The starting design was a 122-residue nanobody that lay against its target mainly through its third complementarity-determining loop, CDR3. The target was an RNA polymerase sigma factor 54 DNA-binding domain-containing protein from Lactobacillus johnsonii, possibly just one domain of it.

Target sequence: MFPRKSISNLTQNQLERMLKDFIKLEDPQKPLSDEKLVNKFKEKEISISRRIISKYRKKLGIKNSYQRNQK

Starting nanobody: EVQLQASGGGLVQAGGSLRLSCAASGSISNIIYMAWYRQSPGKERELVAKSTGGGTEYADSVKGRFTISNDAAKNTVDLQMNSLKPEDTAVYYCNAAIKQVLEDFDVTIQVWGQGTQVTVSS

A model of the two together, with the target as the first chain:
């Protein structure tokens, strides 16, 4: 699958918005783990560590996937 | 924002040569490497050649025939393709990896150019 349009100048606000959007659109019965969130960013051509994803999720007040599971 | 413009593709007879060129423009100061990939119909995109600050890397299928070179001052990367074979027929894509510095960490962003068709006839 070819990338359509890459983000070539990522800002802090864009990173945080992308993270919020991925979680907003997740299946509530299968919340995205931090590792799966790494893969979501990779699909957008962004390589970012799981540790940084976890740090920013916590900074934004978003619970981990276990705590977000609606079952 | 970084943009990549690839050129130099076309139709060539087996045994011939082509030179592909890729120019990077925009916010290019954080490019950490550039590469060429290719994709044939029905196949996955594969690395052809990669130029880093420490050296070059080639797919086994093109070693000795293709040469990647860069000009950091012009922010270009070229792929000299010699002794072309029909199996080299593909769409060739230029790629750049960009280091983006955020607060106290870095991310790597992949940027892709438009493909350029290379067709090698027998």
């Amino acid at each position: 699958m070819f990338p359509r349009k890459s983000i070539s100048n990522l800002t802090q606000n864009q990173l945080e918005r992308m993270l919020k959007d991925f979680i907003k659109l997740e299946d509530p019965q299968k919340p995205l783990s931090d590792e799966k969130l790494v893969n979501k960013f990779k699909e957008k051509e962004i390589s970012i560590s799981r540790r940084i994803i976890s740090k920013y999720r916590k900074k934004l007040g978003i619970k981990n996937s276990y705590q977000r599971n609606q079952k | 924002e970084v943009q990549l413009q690839a050129s130099g593709g076309g139709l060539v007879q087996a045994g011939g040569s082509l030179r592909l060129s890729c120019a990077a423009s925009g916010s290019i100061s954080n490019i950490i490497y550039m590469a060429w990939y290719r994709q044939s119909p029905g196949k996955e995109r594969e690395l052809v050649a990669k130029s880093t600050g420490g050296g070059t890397e080639y797919a086994d299928s093109v070693k000795g025939r293709f040469t990647i070179s860069n000009d950091a001052a012009k922010n270009t990367v070229d792929l000299q393709m010699n002794s072309l074979k029909p199996e080299d027929t593909a769409v060739y894509y230029c790629n750049a990896a960009i280091k983006q510095v955020l607060e106290d960490f870095d991310v790597t962003i992949q940027v892709w150019g438009q493909g350029t068709q290379v067709t090698v006839s027998s």

Residues are numbered sequentially along each chain, not by an antibody scheme, and every position from 100 upward belongs to the binder. All structures and binding effects here were computed, and only experiments could confirm them.

Binder residues 103 to 105 met a helical face of the target, where L15, I52 and Y56 offered hydrophobic surface and Q12, K55 and K59 offered polar partners. Binder residues 107 to 112 ran between two target loops, with backbone hydrogen bonds to S47 and E45 on one side and side-chain contacts with S8 on the other. From the binder's framework, E1 and V2 also reached target S8, while R45 and Y93 rested against target F2.

The first variant, D104L, replaced a CDR3 aspartate that formed a salt bridge with target K55. It was a poorer predicted binder than the starting design, which remained the best design so far. The variant could not be placed reliably on the target, so its contacts are unknown. Leucine cannot pair with a lysine's charge, and the loop may have depended on that pairing in this sequence context.

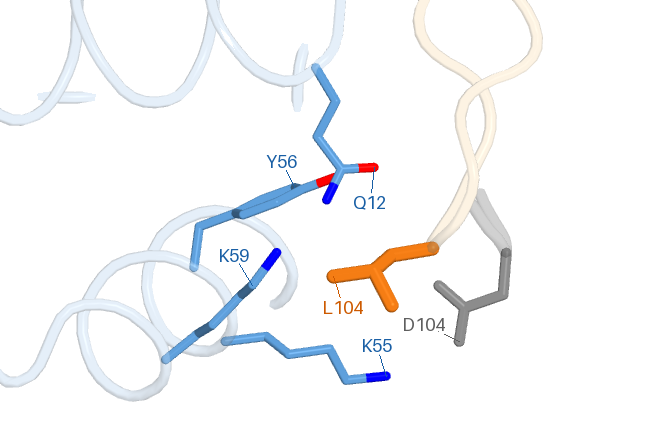
D104L near target Q12, K55, Y56 and K59, with the old side chain in gray, the new one in orange and target residues in blue. Only one of the repeated predictions is pictured each time, with dashes for its possible hydrogen bonds; the text counts only contacts that most of the models share.

Q110H changed a glutamine that lay against target E45 and shared a backbone hydrogen bond with it. Computed binding stayed about level, and the substitution was not kept. Histidine preserved the backbone bond and traded the side-chain contact with E45 for a hydrogen bond to target S47, while D104 switched its salt bridge from target K55 to K59. These exchanges may have roughly cancelled.

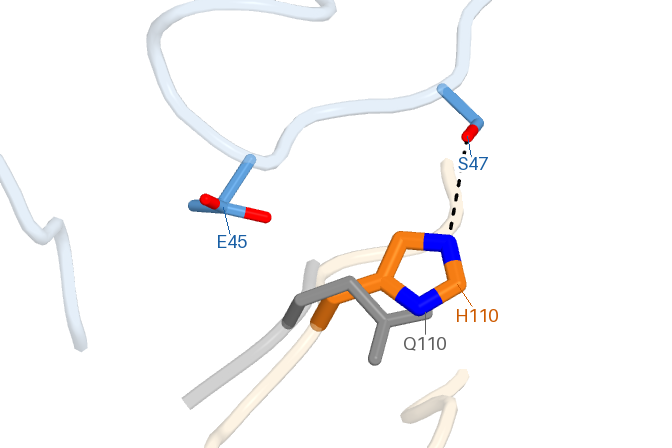
Q110H beside target E45 and S47.

Q100V/E103S/F105G altered three CDR3 residues together. Q100 had touched target N9 and L10 and hydrogen-bonded to the L10 backbone. E103 had hydrogen-bonded to target Q12 and Y56 and paired with K59, and F105 had sat against target L15, I52 and Y56. Computed binding went up, making this the best design so far.

V100 still touched target L10 and S103 bonded to Q12, but G105 only grazed I52 and Y56. Binder L102 now reached target Q12 and L15, and D104 gave up K55 while gaining a hydrogen bond to Q12. Removing the phenyl ring and adding a flexible glycine may have let the loop resettle, with L102 taking over some hydrophobic contact. No single substitution could be credited.

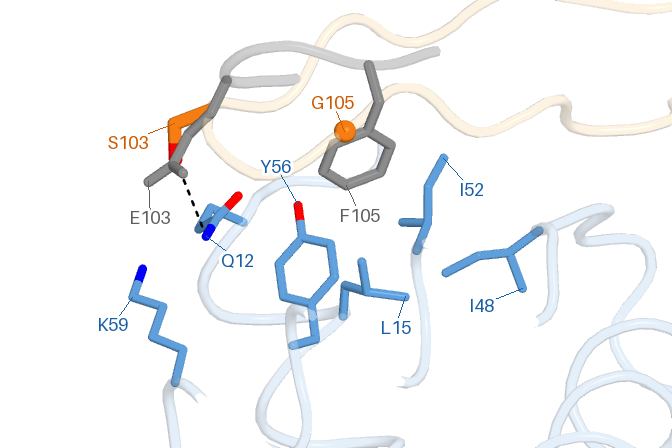
E103S and F105G with target Q12, L15, I48, I52, Y56 and K59.

On this new background came L102I/S103R/D104E. L102 had contacted target T11, Q12 and L15, S103 had bonded to Q12, and D104 had bonded to Q12, touched Y56 and paired with K59. The combination was expected to hurt binding and was dropped. E104 retained the salt bridge, but I102 made only a glancing contact with target I52, and R103 brought a positive charge close to K59. Lost hydrophobic contact and charge repulsion were both plausible causes.

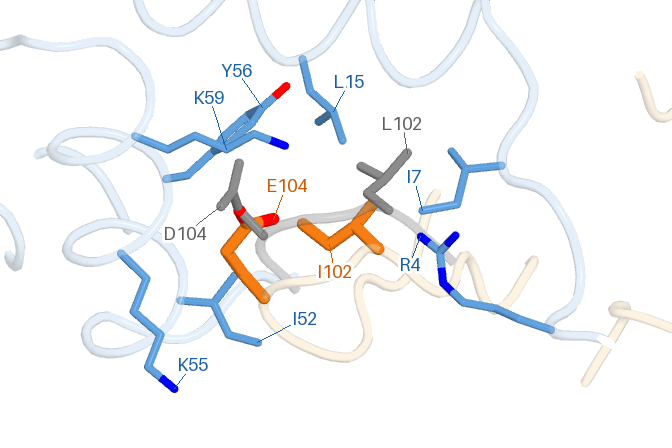
L102I and D104E with target residues including L15, I52, K55, Y56 and K59.

S103R/V107L/I109Y enlarged the serine bonded to target Q12, a valine lying against target I46 and I48, and an isoleucine touching target I7, S8 and L10. Computed binding fell sharply, and the variant was set aside. No dependable binding arrangement emerged. The added bulk may have crowded the interface, although the three effects could not be separated.

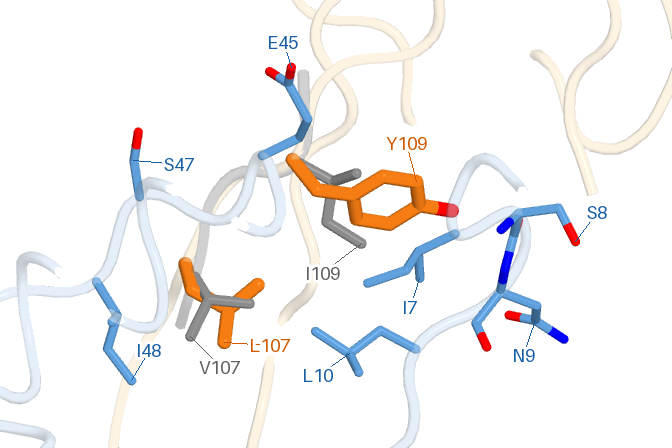
V107L and I109Y among target residues 7 to 10, E45, S47 and I48.

V100I added one carbon to the valine touching target L10. This made little difference to predicted binding, so valine stayed. Isoleucine touched the same leucine, while I109 lost contact with target S8. The extra carbon apparently found nothing useful to reach.

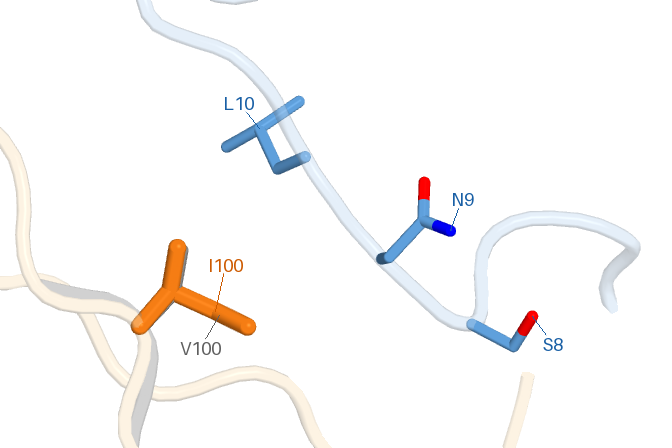
V100I next to target S8, N9 and L10.

Q110T returned to the glutamine that rested on target E45 and bonded to its backbone. The result was a better predicted binder and became the best design so far. Threonine kept the backbone bond without adding a contact, so the contacts did not explain the gain. One possibility is that threonine, which branches close to the backbone, favored an extended strand more than glutamine or histidine did.

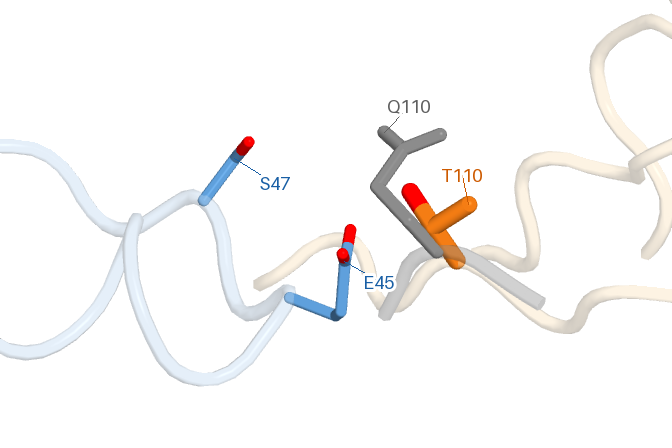
Q110T alongside target E45 and S47.

S103H put a ring in place of the serine that held target Q12 through both side chain and backbone. Computed binding hardly moved, and serine was retained. H103 kept only the backbone bond, and binder E1 lost a hydrogen bond to target S8. The serine hydroxyl therefore seemed dispensable.

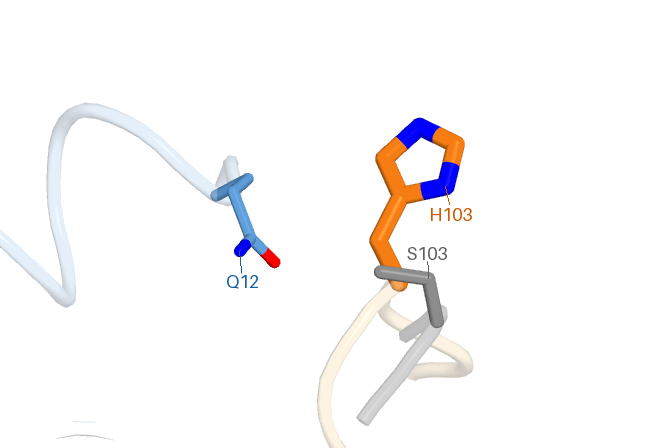
S103H beside target Q12.

V100F introduced an aromatic side chain where valine now only brushed target L10. Computed binding went down, and the substitution was discarded. F100 found no consistent partner, and the nanobody shifted on the target. D104 regained its salt bridge with target K55, but L102 and S103 lost contacts with Q12. Since valine and isoleucine had both been tolerated, the ring was probably too bulky to leave the loop in place.

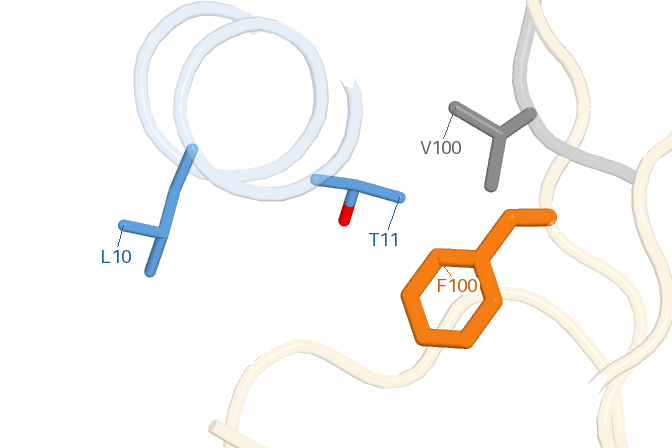
V100F near target L10 and T11.

D104L was then tried on the current background, where the aspartate bonded to target Q12, touched K55 and Y56, and formed a salt bridge with K59. The substitution was expected to help, and it joined the best design so far. Leucine lay against target K55, Y56 and K59, and the backbones of both L104 and S103 hydrogen-bonded to Y56.

Lysine has a long hydrocarbon stem beneath its charge, so two lysines and a tyrosine can make a good seat for leucine. The same substitution had lowered computed binding in the starting design. The intervening changes, perhaps those at neighboring positions 103 and 105, had probably reshaped the loop so that leucine could use this seat.

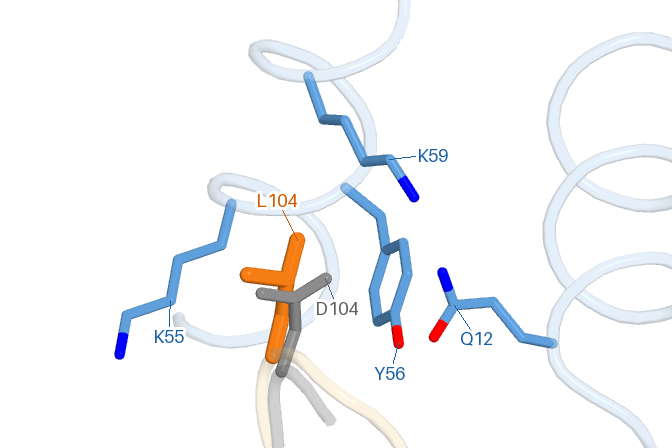
D104L on the later background, with target Q12, K55, Y56 and K59.

V111T gave a hydroxyl to the position where valine touched target S8. Predicted binding was essentially unchanged, and valine stayed. T111 hydrogen-bonded to the backbone of target I7, and W112 gained a backbone bond to target S6. Polar groups give up bonds to water when they bind, which may explain why the new bonds brought no net benefit.

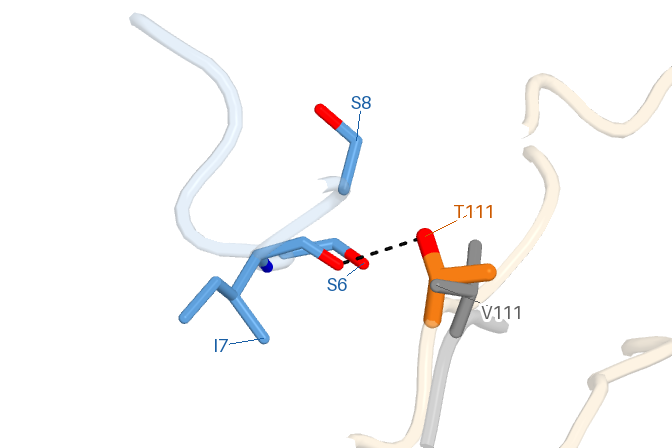
V111T beside target S6, I7 and S8.

L104D/T108N/I109T replaced the leucine seated on target K55, Y56 and K59, a threonine whose backbone bonded to target S47, and the isoleucine against target N9 and L10. This was a much poorer predicted binder and was not carried forward. D104 formed salt bridges with both lysines, N108 kept the backbone bond, and T109 touched target I7 and bonded to the E45 backbone. However, L102 left target Q12 and L15, and binder V2 lost its backbone bond to target S8. The new polar contacts apparently could not offset the lost hydrophobic ones, though each substitution's share was unclear.

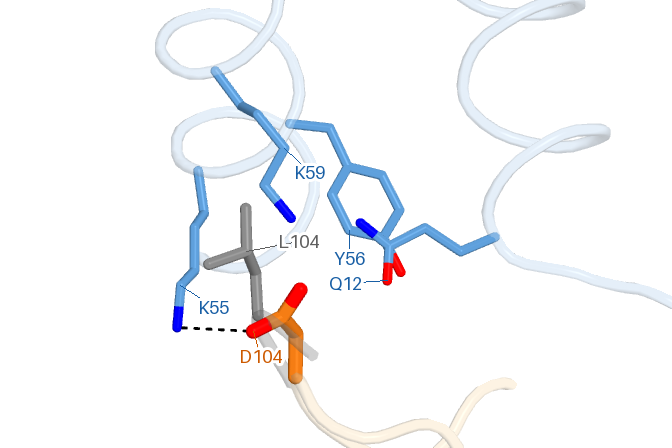
L104D with target Q12, K55, Y56 and K59.

D106S removed the charge from a CDR3 residue that only skimmed target I52. It was expected neither to help nor to hurt, and was not adopted. Serine was just as loosely engaged, although W112 gained a backbone bond to target S6. Neither side chain seemed to contribute much at position 106.

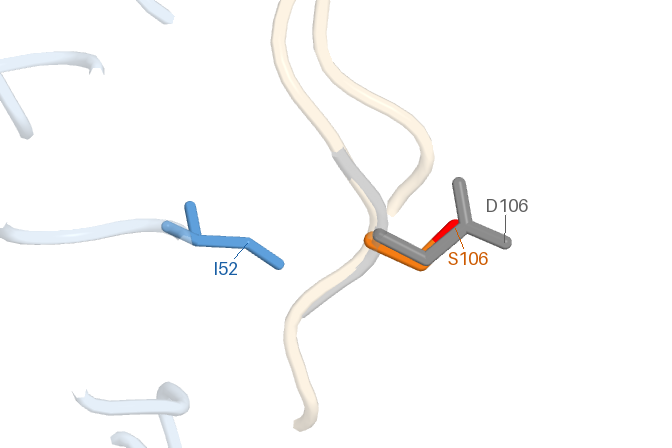
D106S near target I52.

G53S changed a glycine in the binder's CDR2 that had no lasting contact with the target. Computed binding held steady, and glycine remained. Serine made no lasting contact either, consistent with a position outside the interface.

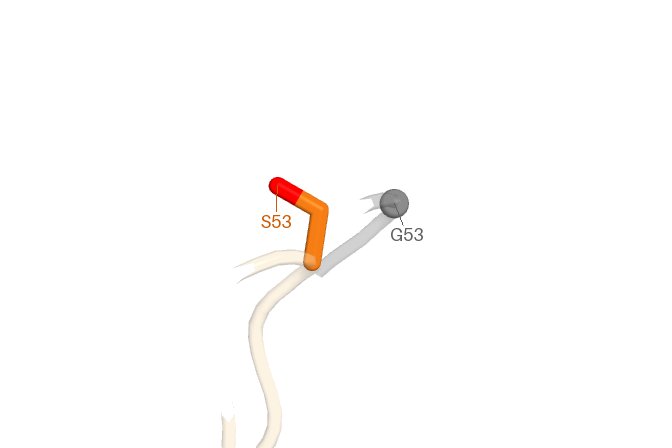
G53S in the binder, with no target residue close enough to be drawn.

I109T, now on its own, replaced the isoleucine resting against target N9 and L10. Computed binding dropped, so isoleucine was kept. Threonine still touched target L10 and hydrogen-bonded to the I7 backbone, but binder V2 again lost its backbone bond to target S8. Isoleucine's larger nonpolar surface probably held this target loop in place better. The result also suggested that I109T accounted for part of the loss with L104D/T108N/I109T.

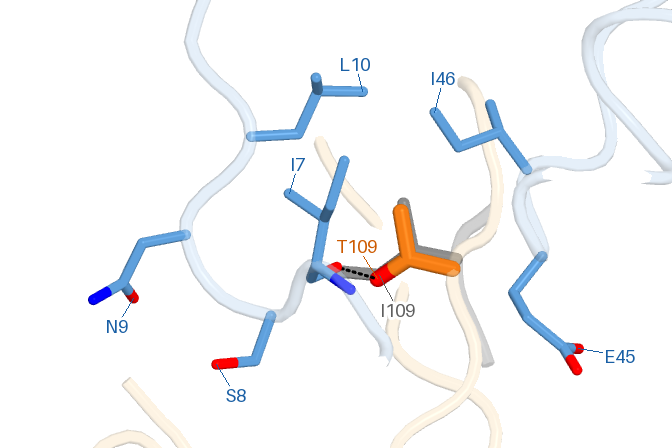
I109T among target I7, S8, N9, L10, E45 and I46.

V100L/L102A/D106S changed two residues in light contact with target L10 and I52, along with L102, which lay against target Q12, L15 and Y56. Computed binding went down steeply, and the variant was rejected. The model gave no trustworthy placement for it. Because D106S alone had been neutral, suspicion fell on the other two substitutions, especially the shortening of L102, but neither was tested alone.

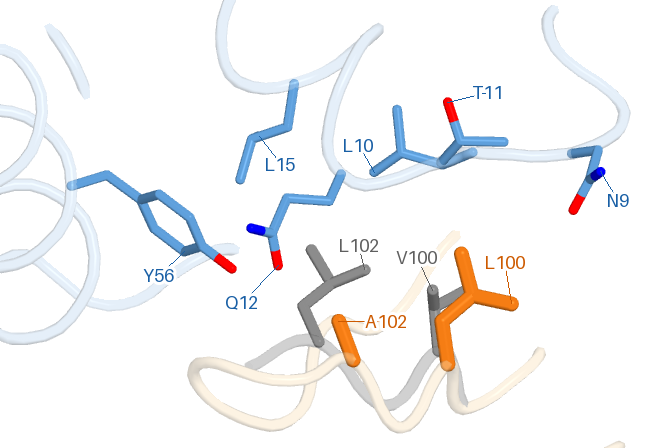
V100L and L102A, with the variant overlaid on the earlier design's pose, near target N9, L10, T11, Q12, L15 and Y56.

The best design overall carried Q100V/E103S/D104L/F105G/Q110T. It was a far better predicted binder than the start, although its modelled interface was only moderately certain.

Final nanobody: EVQLQASGGGLVQAGGSLRLSCAASGSISNIIYMAWYRQSPGKERELVAKSTGGGTEYADSVKGRFTISNDAAKNTVDLQMNSLKPEDTAVYYCNAAIKVVLSLGDVTITVWGQGTQVTVSS

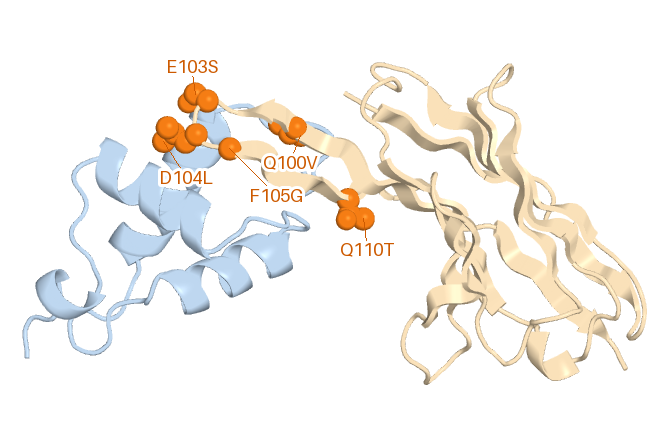
The whole final complex, with the target in pale blue, the binder in pale orange and the side chains that differ from the start as orange spheres.

For this target, the predictions favored a CDR3 that laid aliphatic side chains on the helices and paired its backbone with the neighboring loop. Binder L102 covered target Q12, L15 and Y56, and L104 covered K55, Y56 and K59, although leucine at 104 was favored only in the revised loop containing S103 and G105. V107 met target I48, and isoleucine was preferred to threonine at 109, against target N9 and L10. Backbone bonds joined binder 103 to target Q12 and Y56, 108 to S47, 110 to E45 and V2 to S8. Threonine was the favored side chain at 110, and W112 added a hydrogen bond to target E45.

Position 100 suited valine or isoleucine, while binder positions 53, 106 and 111 tolerated the small polar residues tried. The predictions argued against an aromatic ring at 100 and against trading hydrophobic contact at 104 or 109 for extra polar bonds. With less certainty, since these changes came only in combinations, they also discouraged replacing L102, enlarging 107 or 109, and placing arginine at 103 near target K59.